The target was an isomerase from Pedobacter cryoconitis.

Target sequence: MQTIEESITQYGKAWSTKGLENIKMALKNCWTPVSTYVDTQNDMITGIDDLAAHINELHEQTPGNKLQQLSKVDHHHNSGRFSWEFTGPDGKKIPGMDFLEFNDQNQITSIVGFFGPFTDL

Starting nanobody, numbered sequentially along the chain: QVQLQESGGGLVQAGGSLRLSCAVSGSGLKLPVMDWYRQAPGKQRELVASLGLRGRTNYADSVKGRFTITRDNAKNTVYLQMNSLKPEDTAVYYCHAKIQPIGSREEPEDYWGQGTQVTVSS

All structures and outcomes described here were predicted computationally, and none was tested by experiment.

## Variant 1: R54K and S104N

With R54K and S104N, the nanobody was predicted to bind much more weakly than the starting design, the first baseline. Its Arg54, in CDR2, had rested against target Ile45, Asp50, Ala53 and His54, while the backbone of Ser104, in CDR3, had hydrogen-bonded to target Gln41. No reliable binding mode emerged, and the two mutations could not be judged separately.

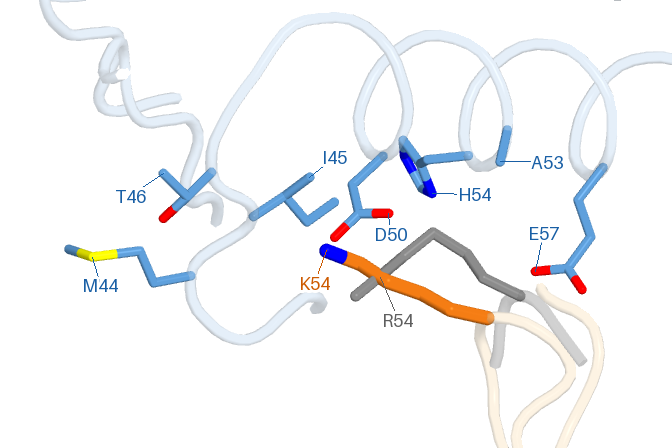
R54K overlaid on the baseline pose near Asp50, Ala53 and His54, with the old side chain gray, the new one orange and target residues blue. In every panel, a dashed line is a polar contact in that particular model; the text follows the consensus of the predictions, so the two can differ.

## Variant 2: K30Y, L31Y and G103M

The predicted effect of K30Y, L31Y and G103M was positive. In CDR1, Tyr30 preserved the lysine's contacts with target Gln41 and Asn42, and Tyr31 grazed target Gln61. Met103 kept the glycine's backbone hydrogen bond to Gln41 and added packing against target Phe86, Ile94 and Phe115. Covering this hydrophobic patch with a flexible, nonpolar side chain plausibly helped, although no mutation was isolated. All three entered the baseline.

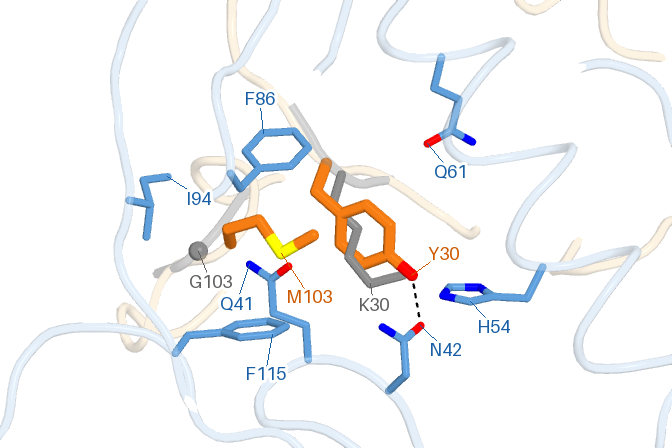
G103M and K30Y with target Gln41, Asn42, Phe86, Ile94 and Phe115.

## Variant 3: L53F, R54V and R56W

Combining L53F, R54V and R56W in CDR2 was predicted to destabilize the complex severely. Binder Leu53 and Arg56 had made only glancing contacts, whereas Arg54 had lain against target Asp50 and Ala53, its backbone bonded to Glu57. The variant could not be placed reliably, leaving the cause unresolved.

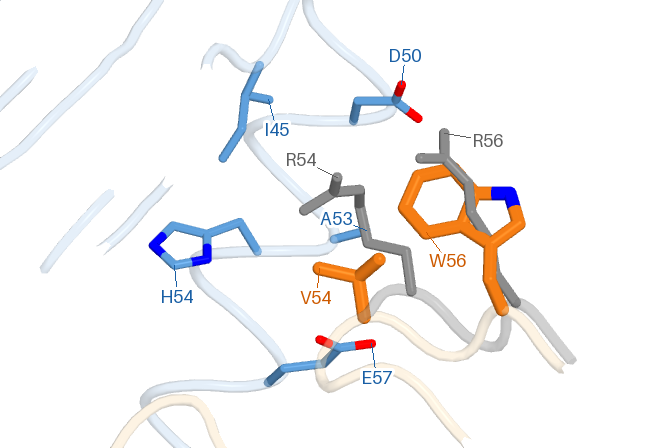
R54V and R56W overlaid on the baseline pose near target Asp50, Ala53 and Glu57.

## Variant 4: R54Y, Q100T and M103F

The variant carrying R54Y, Q100T and M103F was far inferior by the score. It altered the binder's contacts with three parts of the target at once: the helix around Ala53, the loop residue Gln41 beside binder Gln100, and the hydrophobic patch. Without a dependable pose, no single mutation could be blamed.

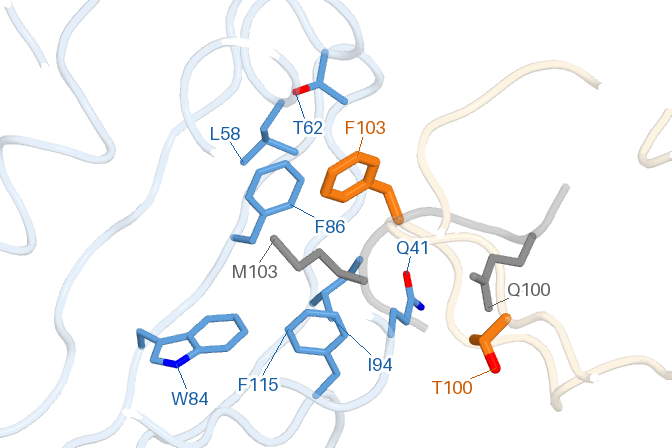
M103F and Q100T with target Gln41, Phe86, Ile94 and Phe115.

## Variant 5: P101T and M103T

P101T and M103T had a strongly negative predicted effect. Both original binder residues had hydrogen-bonded to target Gln41 through their backbones, and the binding mode now became uncertain. Removing proline may have loosened CDR3, while the short, polar threonine was probably a poor match for the patch that Met103 had covered.

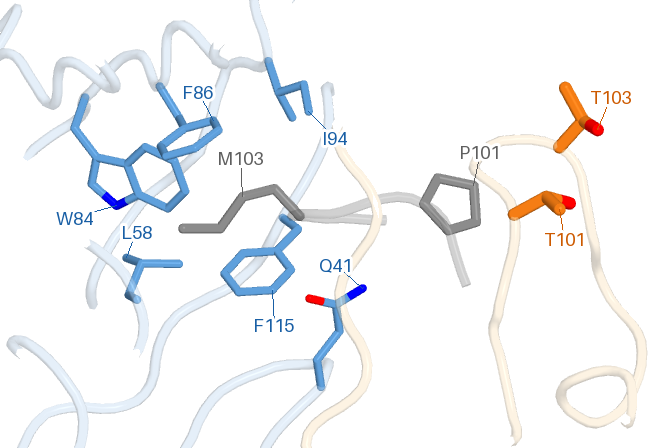
M103T and P101T overlaid on the baseline pose near target Gln41, Phe86 and Phe115.

## Variant 6: G28D, Y31V and S104R

Predicted binding weakened sharply with G28D, Y31V and S104R, and no credible pose remained. Binder Gly28 and Tyr31 had only brushed target Asp90 and Gln61, respectively. Repulsion between the two aspartates was one possible cause, and crowding by Arg104 near target Gln41 was another.

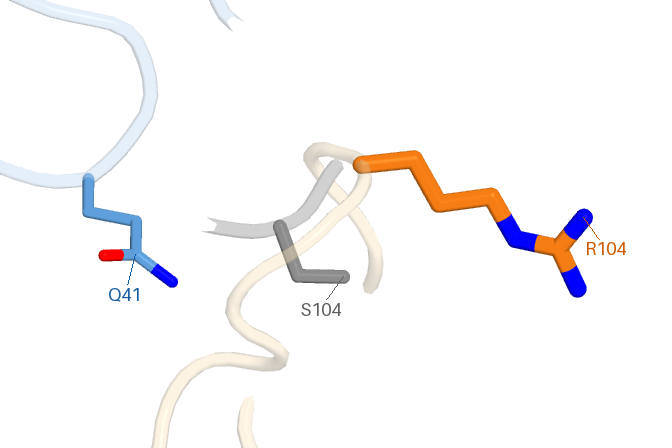
S104R overlaid on the baseline pose beside target Gln41.

## Variant 7: Y31H, M103A and S104Y

Together, Y31H, M103A and S104Y were predicted to destabilize the complex greatly. Alanine lacked the methionine's reach toward target Phe86, Ile94 and Phe115, and tyrosine added bulk where Ser104 had met target Gln41. Either could have contributed, but the pose was too uncertain to tell.

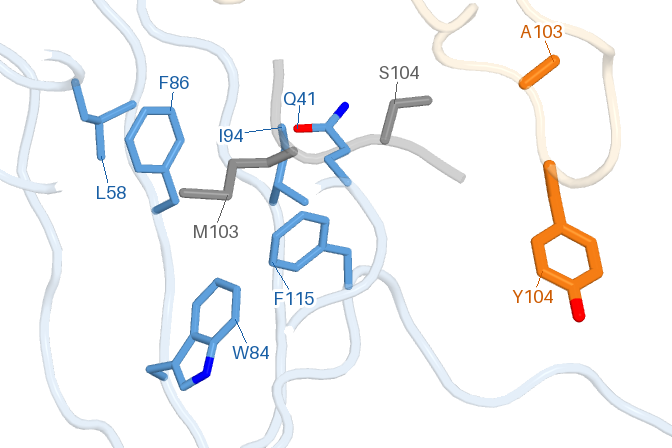
S104Y and M103A overlaid on the baseline pose near target Gln41, Phe86 and Phe115.

## Variant 8: M103Q

M103Q alone was predicted to make the nanobody bind much more weakly, with no reliable pose. Glutamine resembles methionine in length but ends in a polar amide. Burying that group against target Phe86, Ile94 and Phe115 would probably strip away its water without supplying hydrogen-bond partners.

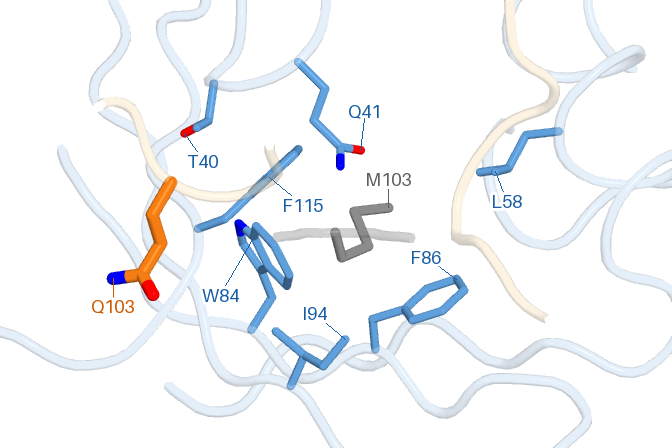
M103Q overlaid on the baseline pose near target Phe86, Ile94 and Phe115.

## Variant 9: R54M

By the score, R54M was far inferior to the baseline. Methionine kept a long, flexible chain but lacked the polar tip that arginine had offered near target Asp50 and Ala53. The loss of a dependable pose suggested that such a chain was insufficient on this partly polar helix.

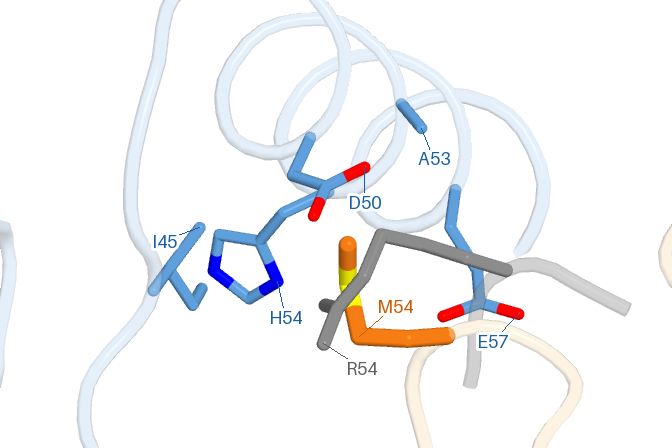
R54M with target Asp50, Ala53, His54 and Glu57.

## Variant 10: G28S and R54K

For G28S with R54K, the predicted effect was strongly negative, and the binding mode was unresolved. Binder Gly28 had scarcely reached target Asp90. Both variants containing Lys54 had now fared poorly, hinting that positive charge alone could not replace arginine against the target helix, although lysine was never tested by itself.

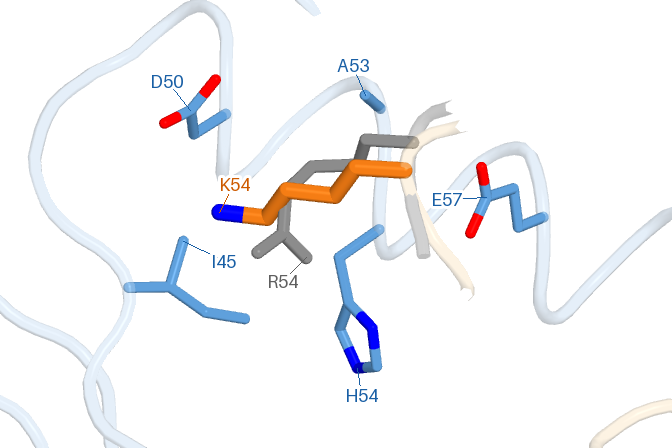
R54K overlaid on the baseline pose near target Asp50, Ala53 and Glu57.

## Variant 11: S104E

The single mutation S104E was predicted to destabilize the complex substantially and gave no trustworthy pose. Binder Ser104 had engaged target Gln41 through its backbone, which glutamate could in principle also do. Since asparagine, arginine and tyrosine had also appeared in poorly rated variants, the loop may have tolerated only a small residue here.

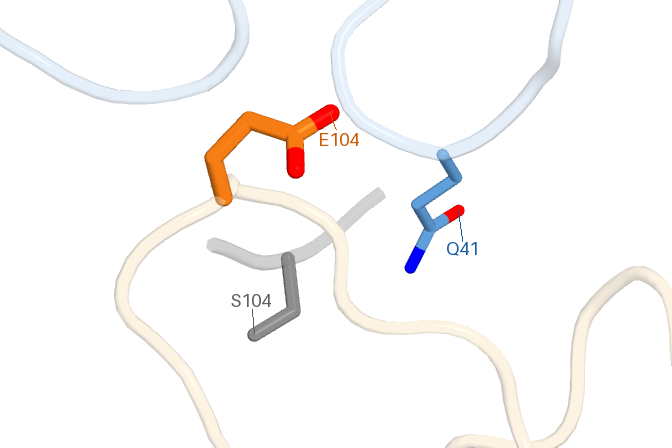
S104E overlaid on the baseline pose beside target Gln41.

## Variant 12: G28H

With G28H, the nanobody was predicted to bind more weakly. Where glycine had made only a marginal contact, His28 packed against target Pro89 and Asp90 and hydrogen-bonded to the latter. These additions did not explain the decline, which may have reflected a loss of glycine's backbone freedom in CDR1.

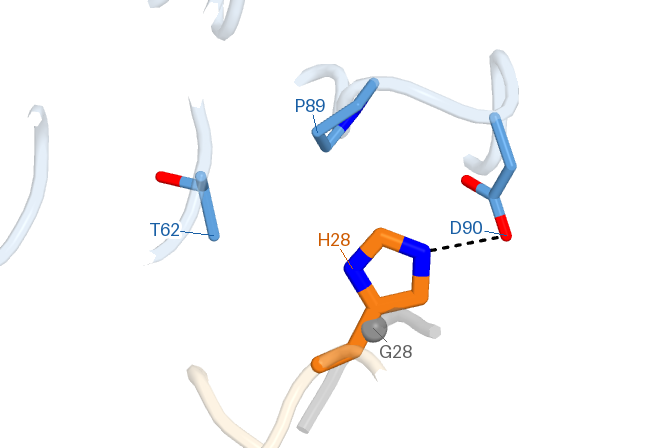
G28H with target Thr62, Pro89 and Asp90.

## Variant 13: P32R

P32R was predicted to stabilize the complex. The proline had made no consistent target contact, whereas Arg32 hydrogen-bonded to the backbone of target Gln41. Binder Tyr30 left Gln41 and Asn42 for target Gln61, against which Tyr31 now packed and formed a backbone hydrogen bond. The gain probably reflected both the long hydrogen-bond donor and this rearrangement of CDR1. Arg32 was carried forward.

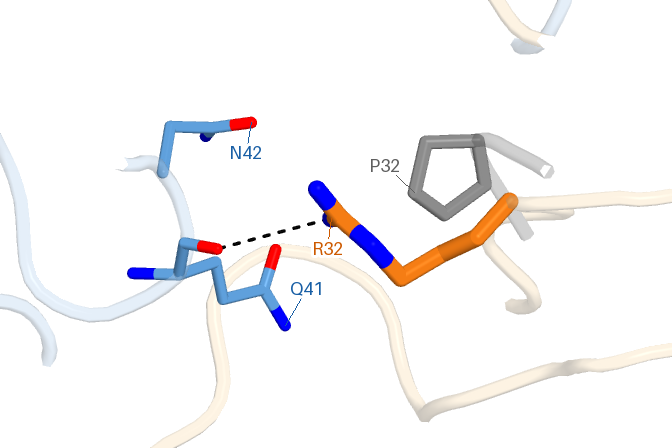
P32R with target Gln41 and Asn42.

## Variant 14: R54Y and E107P

The pair R54Y and E107P was predicted to bind more tightly, and both joined the baseline. Tyr54 retained the contact with target Ala53 and the backbone bond to Glu57, added packing against His54 and Glu57, and hydrogen-bonded to His54. A flat ring with a polar tip appeared to suit this helix, despite its presence in variant 4. Binder position 107 made no lasting contact before or after, but proline may have contributed by stiffening CDR3.

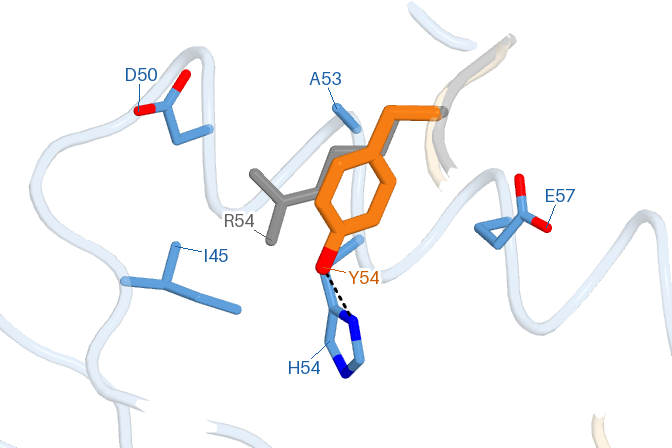
R54Y with target Ala53, His54 and Glu57.

## Variant 15: Y54F and P101F

Y54F with P101F proved inferior by the score. Phe54 packed as tyrosine had but, lacking the hydroxyl, lost the hydrogen bond to target His54. Phe101 kept the backbone bond to target Gln41, while binder Met103 lost a contact with target Leu58. The missing hydroxyl was a plausible cause, though removing the proline may also have mattered.

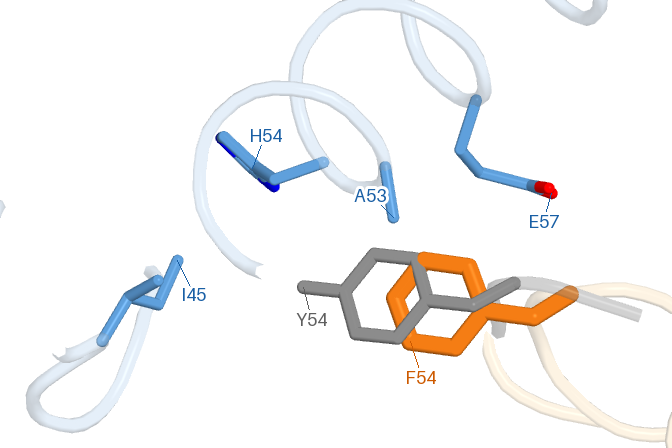
Y54F with target Ala53, His54 and Glu57.

## Variant 16: Y30H and R105W

Y30H and R105W had a large negative predicted effect. Binder Arg105 had hydrogen-bonded to the backbone of target Phe115 and Pro117, whereas tryptophan only packed in that region. His30 turned to target Gln41, abandoning the tyrosine's contacts with Leu58 and Gln61. The pose shifted and binder Tyr31 also lost Gln61; new contacts with target Asp43 apparently did not compensate.

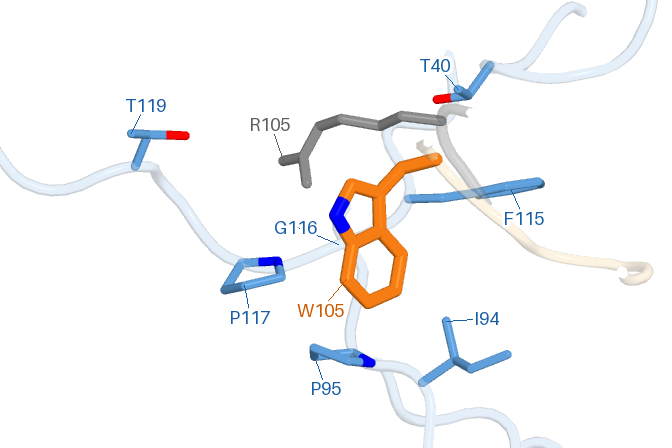
R105W with target Ile94, Phe115, Gly116 and Pro117.

## Variant 17: M103F and R105P

Introducing M103F and R105P was predicted to destabilize the complex. Phe103 reproduced the methionine's contacts, but Pro105 only skimmed target Thr40 and Phe115. Proline cannot donate hydrogen bonds, so losing those of Arg105 was the likelier cause.

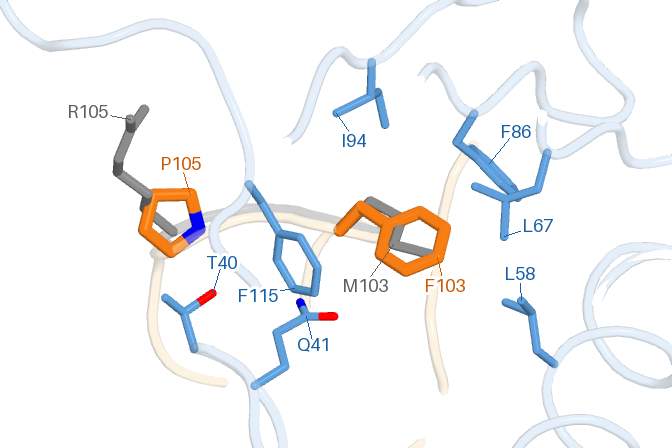
M103F and R105P with target Thr40, Leu58, Phe86 and Phe115.

## The final design and the target's preferences

Variant 14 was the best overall, combining K30Y, L31Y, P32R, R54Y, G103M and E107P. It had a confidently modelled interface and was predicted to bind much more tightly than the starting design.

Final sequence: QVQLQESGGGLVQAGGSLRLSCAVSGSGLYYRVMDWYRQAPGKQRELVASLGLYGRTNYADSVKGRFTITRDNAKNTVYLQMNSLKPEDTAVYYCHAKIQPIMSREPPEDYWGQGTQVTVSS

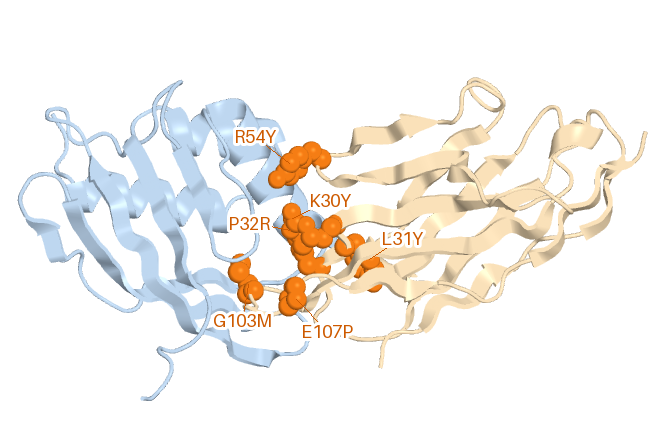
The final complex, with the target pale blue, the binder pale orange and side chains that differ from the start as orange spheres.

The predictions favored a binder that gripped target Gln41 through the backbone of positions 101, 103 and 104, with a small serine at 104. They favored a long nonpolar side chain at 103, against target Leu58, Phe86, Ile94 and Phe115, supported by binder Ile102. Arginines at 32 and 105 suited the target's loop backbone at Gln41 and at Phe115 and Pro117, respectively. Along the target helix, tyrosine was preferred at 54, facing His54 and Glu57, and at 30 and 31, beside Gln61.

The predictions disfavored glutamine at binder position 103, glutamate at 104, methionine at 54 and histidine at 28. Less certainly, since these mutations came in combinations, they argued against other large residues at 104 and against replacing Pro101, Arg105 or the hydroxyl of Tyr54.